The binder in this run covered a largely helical patch on ArsD, the arsenite efflux transporter metallochaperone from Domibacillus. Leucines, a methionine and a proline made much of that surface greasy, while a serine and a glutamine offered hydrogen bonds. All structures and binding effects here are computed predictions, not experimental measurements.

Target sequence: MTTIHIFDPAMCCSGTCGPRVDPELARVAASVHMWQEKGAHIKRFNLADHSEAFLENETVHTLMQEKGPGILPIIFLNGEVVKERMYPTDAEFAEWLGAEAGSLQK

Starting nanobody, 125 residues: QVQLVESGGGSVQAGGSLRLSCAASGNTSSIKTMGWFRQGPGKEREGVASILTEVGTTYYTDSVKGRFTISQDNAKNTIYLQMNSLKPEDTAMYFCAGAVRWILRIAKPSEYDYWGRGTQVTVSS

Computed backbone of the complex, before any changes:
């Protein structure tokens, strides 16, 4: 069973973010949604609303203390960090999850 | 060393607003989290609001959400607490605090390394 955990930065730290949508964040949200619709085990936690998840994950907490919150996002694949500071590409999502595509539909 | 100096306290009627300031000086680059605590008569010191200085992420205790806003001006090494819709229950000595660690929640006083002397806020009904 493939599991992906994404530890996100806070989406907006002030009222100055404006109405503009970051295309990368929109792409990631769409990819996560699409794979979750297919039954993939993807969970997201953001620094503002889910800080307990950051504290409970010893690796995340340690990375935050060592490198600061600018290290986000942090991407786990099956419990191991595979990316820092960057989101998975659509190709990476497909590579990690695509081997189970037939089973995810069941 | 770091020194923290609060200002902006005073007396106000219920429903009113106050803005507290906390100016930091000294080795301020070591401070990762800043926050506001308060201590009412006969009560323990409790966390009110905090901010992660690098990224500006904020945390609030439930009783002040929607009424209080913490903010920062990194160019001046200063944080603020905008207190709106004040209630008599908000009456307390308010303390500024700083920590050399990233504290990702409202936390206990023991997790903070530097403290100001406090500024009194009194809300009359």
């Amino acid at each position: 069973m493939t599991t992906i955990h994404i530890f996100d930065p806070a989406m907006c730290c002030s009222g100055t973010c404006g109405p503009r949508v970051d295309p990368e964040l929109a792409r990631v949200a769409a990819s996560v949604h699409m794979w979750q619709e297919k039954g993939a085990h993807i969970k997201r936690f953001n620094l503002a609303d889910h800080s307990e998840a950051f504290l409970e994950n010893e690796t995340v907490h340690t990375l935050m203390q060592e490198k600061g919150p600018g290290i986000l996002p942090i991407i786990f694949l099956n419990g191991e960090v595979v990316k820092e500071r960057m989101y998975p590409t659509d190709a990476e999502f497909a590579e990690w999850l695509g081997a189970e595509a037939g089973s995810l539909q069941k | 060393q770091v020194q923290l100096v609060e200002s902006g306290g005073g007396s106000v009627q219920a429903g009113g607003s106050l803005r507290l300031s906390c100016a930091a000086s000294g080795n301020t680059s070591s401070i990762k989290t800043m926050g506001w605590f308060r201590q009412g008569p006969g009560k323990e010191r409790e966390g009110v609001a905090s901010i992660l200085t690098e990224v500006g992420t904020t945390y609030y205790t439930d009783s002040v959400k929607g009424r209080f806003t913490i903010s920062q001006d990194n160019a001046k090494n200063t944080i603020y607490l905008q207190m709106n819709s004040l209630k008599p229950e908000d009456t307390a000595m308010y303390f500024c605090a700083g920590a050399v660690r990233w504290i990702l929640r409202i936390a206990k006083p023991s997790e903070y390394d530097y403290w100001g002397r406090g500024t009194q806020v009194t809300v009359s009904s």

Numbering runs sequentially along each chain rather than following an antibody scheme. The nanobody's CDR2 loop initially lay against ArsD's Leu47, Ala48, Ser51 and Pro69, and its CDR3 loop reached from Leu47 and Leu55 across to Met64, Gln65, Gly68 and Pro69. A script chose the changes, all in the nanobody, and applied each set to the running best.

## Step 1: Positions 52, 57 and 101

The run began with Leu52→Trp, Thr57→Ile and Arg101→Ile. In CDR2, Leu52 rested on ArsD's Leu47, and Thr57 on Leu47 and Ala48; in CDR3, Arg101 only grazed Gln65.

The variant was predicted to bind far worse than the start, with no reliable binding pose. Enlarging neighbouring side chains may have crowded the target's Leu47.

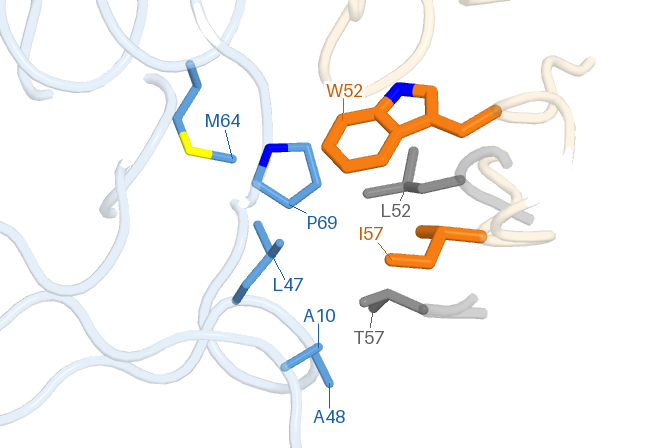
Thr57→Ile and Leu52→Trp near Leu47 and Ala48, with old side chains gray, new ones orange and target residues blue. Each close-up shows one of several predicted models, with close polar atoms joined by dashes; only those that persist from model to model count as bonds in the text.

## Step 2: Positions 59, 104 and 105

Next came Tyr59→Phe, Leu104→Val and Arg105→Phe. CDR2's Tyr59 hydrogen-bonded to the backbone of ArsD's Leu47 and touched Ser51. CDR3's Leu104 nestled against Leu47, Leu55 and Met64, its backbone bonding to Ser51, while Arg105 leaned on Leu55.

A large predicted loss followed, and the complex could not be modelled with confidence. Phenylalanine lacks tyrosine's hydroxyl and valine reaches less far than leucine, so both hydrogen bonding and packing may have suffered.

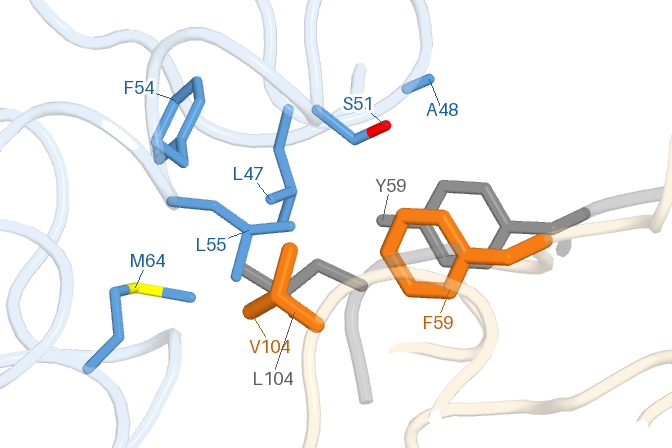
Leu104→Val and Tyr59→Phe beside the target's Leu47, Ser51, Leu55 and Met64.

## Step 3: Positions 57, 102 and 104

This step combined Thr57→Arg, at ArsD's Leu47 and Ala48, with Trp102→Phe and Leu104→Val. Trp102 lay across the target's Gln65, Gly68 and Pro69 and bonded to Gln65 through its own backbone; Leu104 filled the space by Leu55 and Met64.

The predicted effect was strongly negative, leaving the pose uncertain. Shrinking the CDR3 side chains while putting a charge beside a greasy patch could explain it.

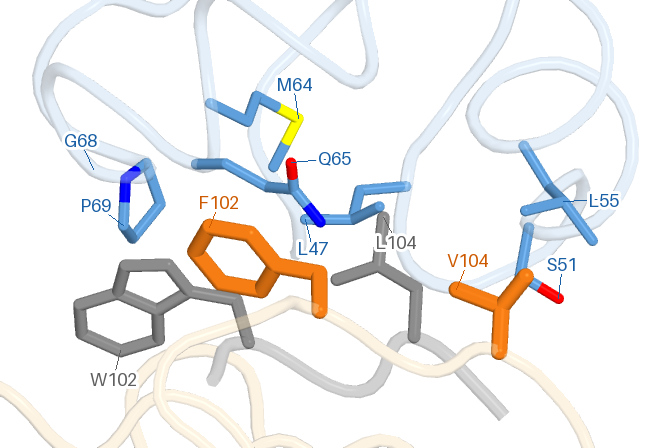
Trp102→Phe and Leu104→Val with the target's Leu55, Met64, Gln65 and Pro69.

## Step 4: Positions 59, 101 and 105

Tyr59→Trp replaced the partner of ArsD's Leu47 backbone. Arg101→Leu and Arg105→Met replaced the arginines near its Gln65 and Leu55.

Predicted affinity was lower. Trp59 touched the target's Leu47 and Ser51 but hydrogen-bonded to Ser51 instead. Met105 met Ser51, Glu52 and Leu55, and Leu101 made no lasting contact. The backbone bonds from the binder's Trp102 and Leu104 disappeared, suggesting that CDR3 had shifted and the extra packing did not compensate.

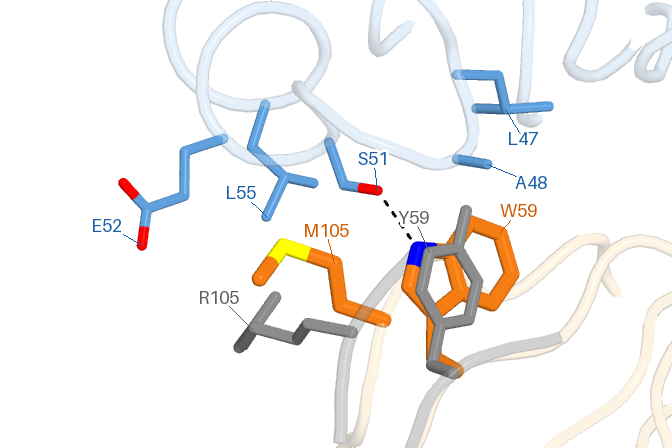
Tyr59→Trp and Arg105→Met near the target's Leu47, Ser51, Glu52 and Leu55.

## Step 5: Positions 58, 102 and 106

Trp102→Tyr changed the ring over ArsD's Gln65, Gly68 and Pro69. It came with Thr58→Ala and Ile106→Val, at positions without stable target contacts.

This design was predicted to bind better and became the running best. Tyr102 kept the same partners and backbone bond, while Ala58 and Val106 stayed clear of ArsD. Aromatic rings often stack well on proline and glycine, but the contacts did not explain the gain.

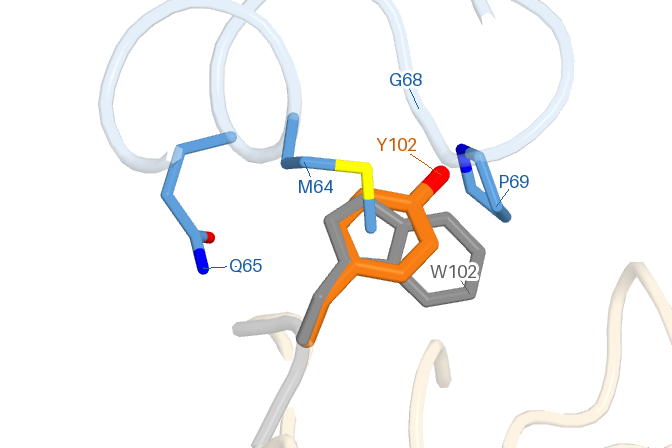
Trp102→Tyr beside the target's Met64, Gln65, Gly68 and Pro69.

## Step 6: Positions 54, 102 and 104

The changes were Glu54→Ile, Tyr102→Asp and Leu104→Tyr. CDR2's Glu54 and CDR3's Tyr102 both touched ArsD's Pro69, and Leu104 now reached Phe54 as well as Leu47, Leu55 and Met64.

The variant badly underperformed the running best in silico and had no dependable pose. Aspartate offers no ring to cover a proline, and tyrosine may have been too large for the leucine's place.

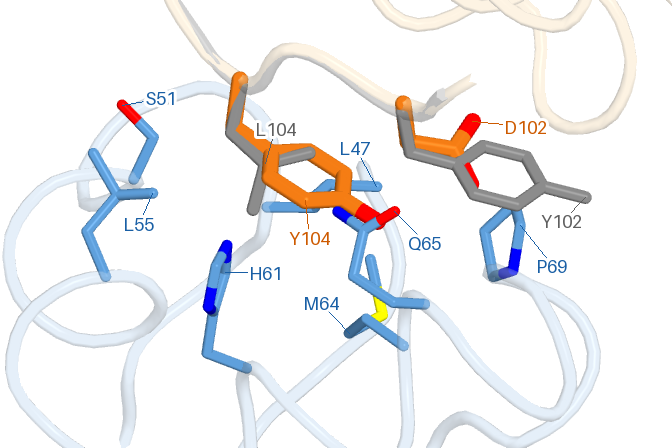
Leu104→Tyr and Tyr102→Asp, overlaid on the earlier design's pose near the target's Leu55, Met64, Gln65 and Pro69.

## Step 7: Positions 57, 59 and 102

Thr57→Lys altered a residue now touching ArsD's Ala10, Leu47 and Ala48. Tyr59→Thr and Tyr102→Leu removed the rings at its Leu47 backbone and Pro69.

Predicted affinity was much lower, with no clear binding mode. Threonine was probably too short to bond as Tyr59 had, and leucine lacks a flat face for stacking.

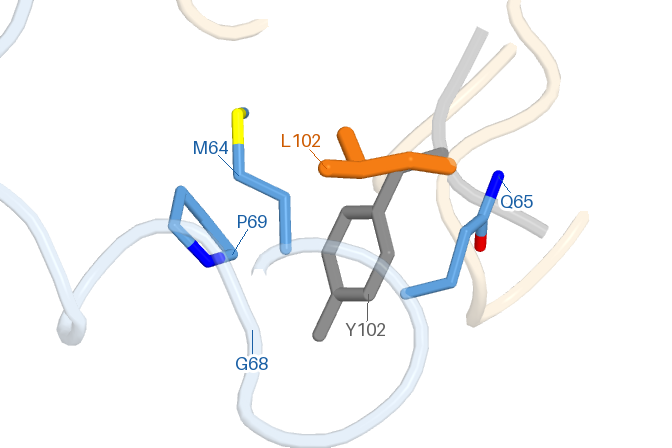
Tyr102→Leu near the target's Gln65, Gly68 and Pro69.

## Step 8: Positions 57, 101 and 104

Here Thr57→Trp and Leu104→Thr changed residues touching ArsD's Leu47, while Arg101→Met changed one that brushed Gln65.

The result was a steep predicted loss and an unresolved pose. Tryptophan may have overfilled position 57, while small, polar threonine probably covered the target's Phe54 and Met64 poorly.

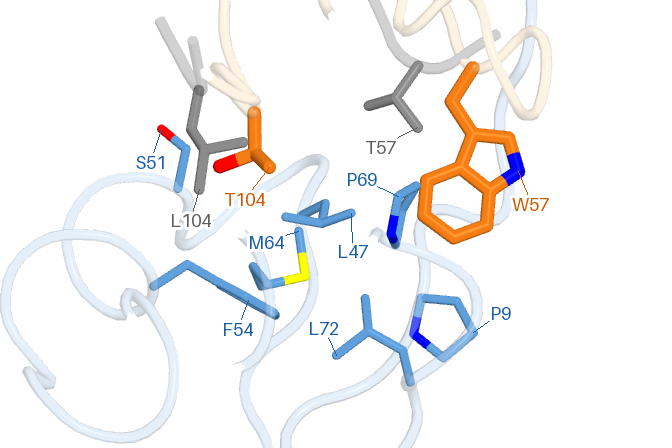
Thr57→Trp and Leu104→Thr with the target's Leu47, Phe54 and Met64.

## Step 9: Positions 55, 101 and 102

Val55→Leu lengthened a CDR2 residue resting on ArsD's Pro69. Arg101→Lys kept the charge near Gln65, and Tyr102→Thr removed the ring spanning Gln65 and Pro69.

This combination was predicted to bind much worse and found no convincing pose. The other changes being conservative, the lost ring was the likeliest cause, though it was not tested alone.

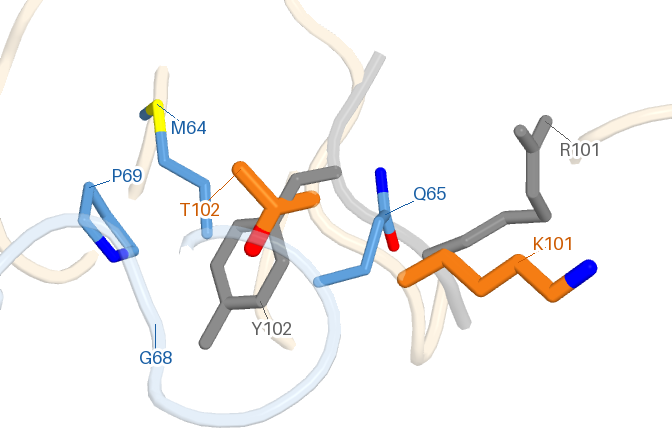
Tyr102→Thr and Arg101→Lys near the target's Gln65, Gly68 and Pro69.

## Step 10: Positions 57, 104 and 105

Thr57→Ile, Leu104→Phe and Arg105→Phe all added hydrophobic bulk. Thr57 had sat by ArsD's Ala10, Leu47 and Ala48, Leu104 by Leu55 and Met64, and Arg105 just within reach of Leu55.

The predicted effect was sharply negative, and no trustworthy complex emerged. Greasy side chains help only where they fit, and these may not have.

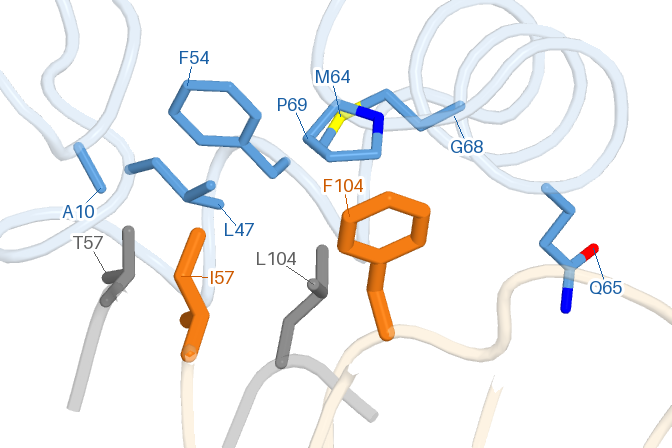
Leu104→Phe and Thr57→Ile beside the target's Ala10, Leu47, Phe54 and Met64.

## Step 11: Positions 102, 104 and 105

Tyr102→Pro, Leu104→Arg and Arg105→Lys rewrote the part of CDR3 facing ArsD's Gln65, Met64 and Leu55.

In silico, the variant fell far behind, its placement uncertain. Proline removed the aromatic ring and restricts the backbone, while arginine probably paid heavily for bringing a charge among nonpolar residues.

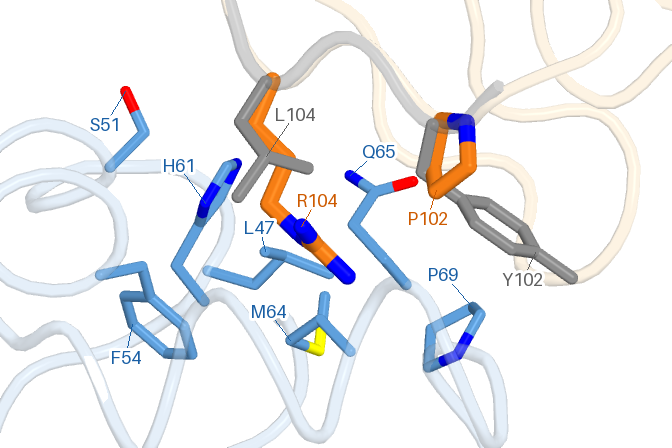
Leu104→Arg and Tyr102→Pro, overlaid on the earlier design's pose near the target's Phe54, Met64, Gln65 and Pro69.

## Step 12: Positions 57, 59 and 105

Thr57→Glu and Tyr59→Asp placed acids where CDR2 had met ArsD's Leu47 and Ala48. Arg105→Ser shortened the residue skimming Leu55.

Predicted affinity dropped greatly, and the model could not settle on a pose. Carboxylates are costly to strip of water, and this uncharged stretch probably offered little in return.

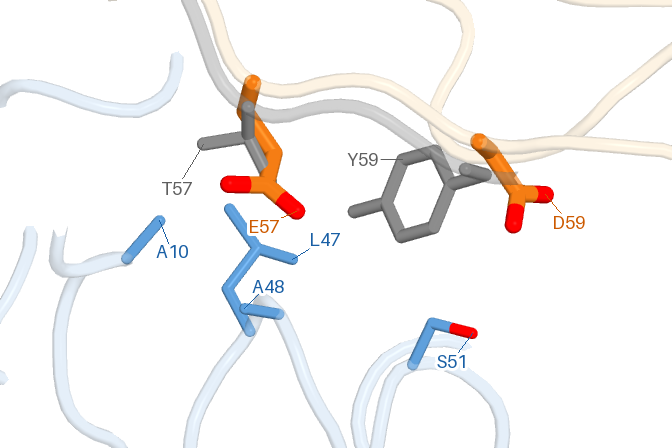
Thr57→Glu and Tyr59→Asp with the target's Ala10, Leu47, Ala48 and Ser51.

## Step 13: Positions 28, 52 and 57

Leu52→Ile and Thr57→Val kept similar sizes at residues touching ArsD's Leu47. Thr28→Ile changed a CDR1 residue away from the interface.

The set brought a predicted gain and was carried forward. Val57 lay against the target's Leu47 and Ala48 but no longer Ala10, Ile52 only brushed Leu47, and Ile28 remained out of contact. Trading threonine's hydroxyl for a methyl may have suited this nonpolar spot without crowding it, though no change was isolated.

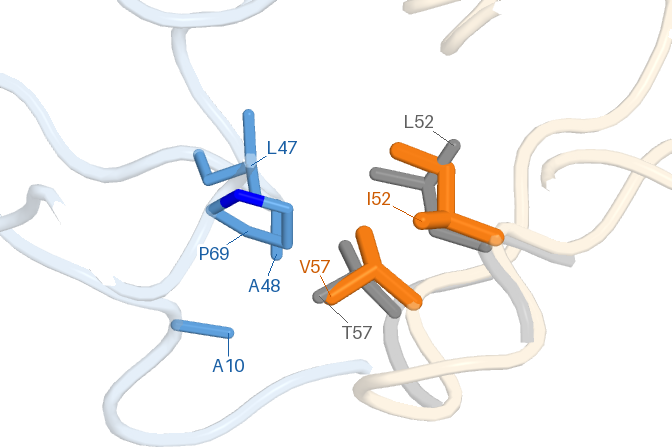
Thr57→Val and Leu52→Ile near the target's Ala10, Leu47 and Ala48.

## Step 14: Positions 57, 58 and 102

Val57→Thr, Ala58→Thr and Tyr102→Trp restored starting residues. Val57 had touched ArsD's Leu47 and Ala48, Ala58 had no regular partner, and Tyr102 had covered Gln65, Gly68 and Pro69.

The design was predicted to bind far worse. Yet Thr57 regained the target's Ala10, Thr58 grazed Ser14, and Trp102 kept the tyrosine's contacts. These contacts did not account for the loss, which suggested that at least one of the replaced residues had been useful.

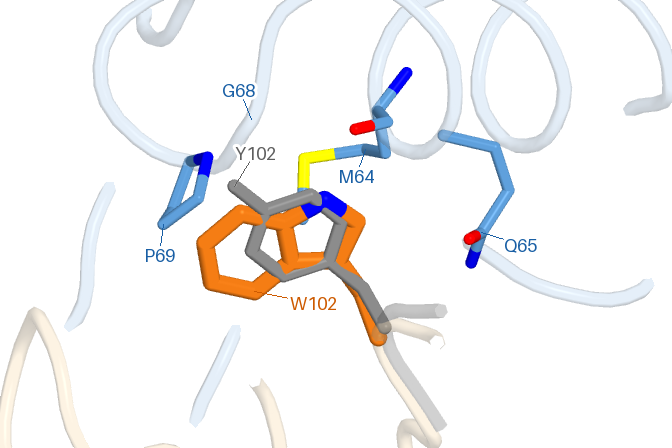
Tyr102→Trp beside the target's Gln65, Gly68 and Pro69.

## Step 15: Positions 54, 102 and 105

Glu54→Tyr and Tyr102→Arg changed residues bordering ArsD's Pro69, and Arg105→Lys changed one lying on Leu55.

A heavy predicted loss resulted, without a credible pose. A new ring at position 54 apparently could not make up for a flexible, charged side chain at 102.

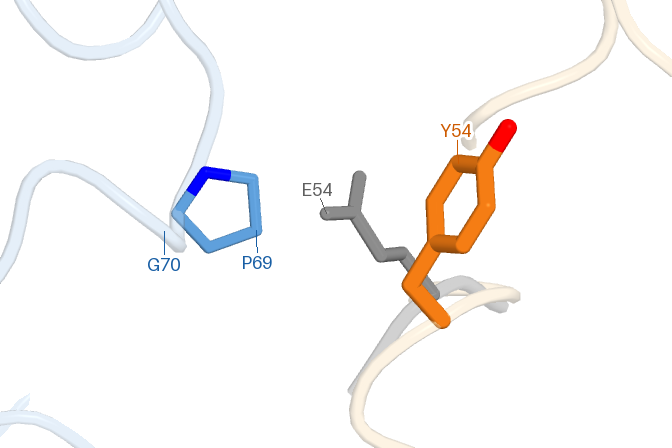
Glu54→Tyr, overlaid on the earlier design's pose near the target's Pro69 and Gly70.

## Step 16: Positions 101, 103 and 108

Arg101→Leu, Ile103→Pro and Lys108→Pro all fell in CDR3. Arg101 lightly touched ArsD's Gln65, and the others had no persistent contacts.

The variant outperformed the running best in silico and took its place. Leu101 settled against the target's Gln65, Pro103 skimmed Leu55, and Pro108 stayed off the surface. ArsD's Leu47 gained packing from Ile52 but lost it from Leu104. The prolines may have steadied the loop, positioning a leucine that had found no partner in step 4.

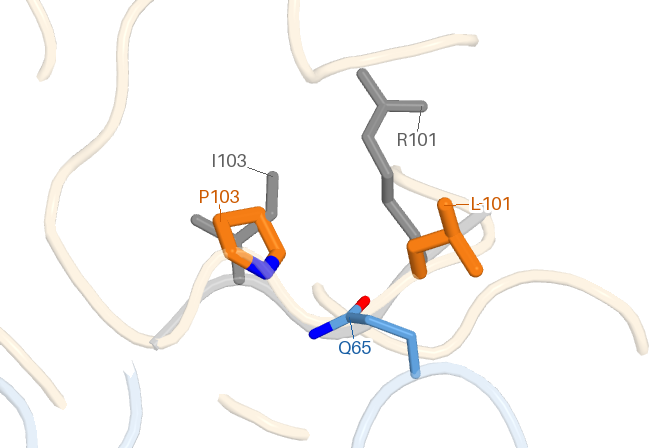
Arg101→Leu and Ile103→Pro, with the target's Gln65.

## Step 17: Positions 52, 59 and 105

Ile52→Val trimmed a residue against ArsD's Leu47, and Tyr59→Asp replaced the one bonded to that leucine's backbone. Arg105→Gln removed the charge beside Leu55.

Predicted affinity was far lower and the pose unreliable. Aspartate is short and normally cannot donate a hydrogen bond, so it probably could not stand in for tyrosine.

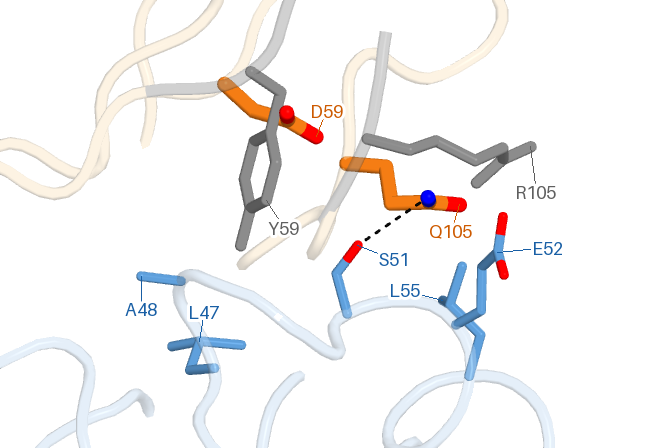
Arg105→Gln and Tyr59→Asp near the target's Leu47, Ser51 and Leu55.

## Step 18: Positions 59, 103 and 104

The changes were Tyr59→Ala, Pro103→Val and Leu104→Phe. Tyr59 held ArsD's Leu47 backbone, Pro103 brushed Leu55, and Leu104 lay against Leu55 and Met64.

The predicted effect was strongly negative. Ala59 and Val103 made no lasting contact, and Ile52 slipped off the target's Leu47. Phe104 kept the backbone bond to Ser51 and touched Leu47, His61 and Met64, but not Leu55. The ring could thus be accommodated, but apparently did not offset CDR2's weakened hold.

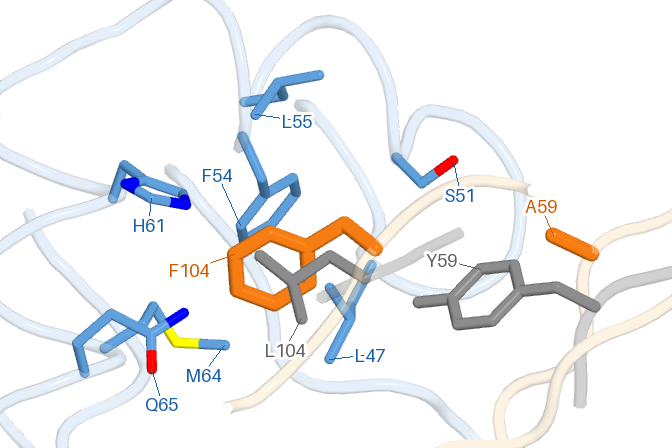
Leu104→Phe and Tyr59→Ala with the target's Leu47, Ser51, His61 and Met64.

## The overall best and the target's preferences

The best design came from step 16 and was predicted to bind far better than the start, with a confidently modelled interface. It carried Thr28→Ile, Leu52→Ile, Thr57→Val, Thr58→Ala, Arg101→Leu, Trp102→Tyr, Ile103→Pro, Ile106→Val and Lys108→Pro.

Final sequence: QVQLVESGGGSVQAGGSLRLSCAASGNISSIKTMGWFRQGPGKEREGVASIITEVGVAYYTDSVKGRFTISQDNAKNTIYLQMNSLKPEDTAMYFCAGAVLYPLRVAPPSEYDYWGRGTQVTVSS

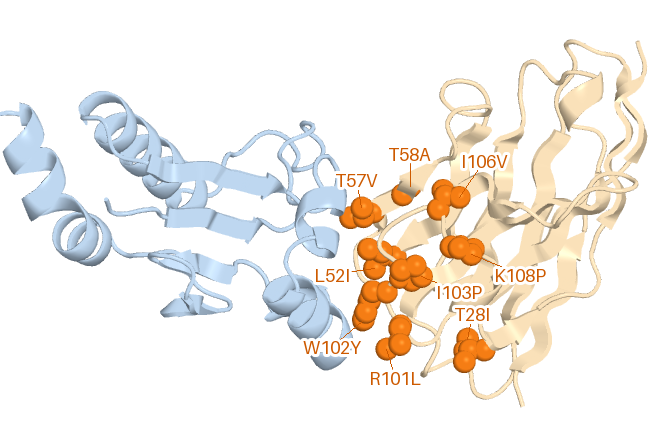
The final complex, with the target pale blue, the binder pale orange and side chains that differ from the start as orange spheres.

Because changes came in groups, individual preferences remain inferences. In CDR2, the predictions favor compact nonpolar side chains, Ile52 and Val57, against ArsD's Leu47 and Ala48, with Tyr59 bonding to the Leu47 backbone. Glu54 and Val55 stayed against the target's Pro69.

In CDR3, they favor Tyr102 across ArsD's Gln65, Gly68 and Pro69, Leu104 against Leu55 and Met64, and intact backbone bonds from these residues to Gln65 and Ser51. Leu101 and Arg105 supported the edges, with prolines at 103 and 108 possibly stiffening the loop. The predictions argue against charge or extra bulk at binder position 57, non-aromatic residues at 102, and replacing Tyr59 or Leu104.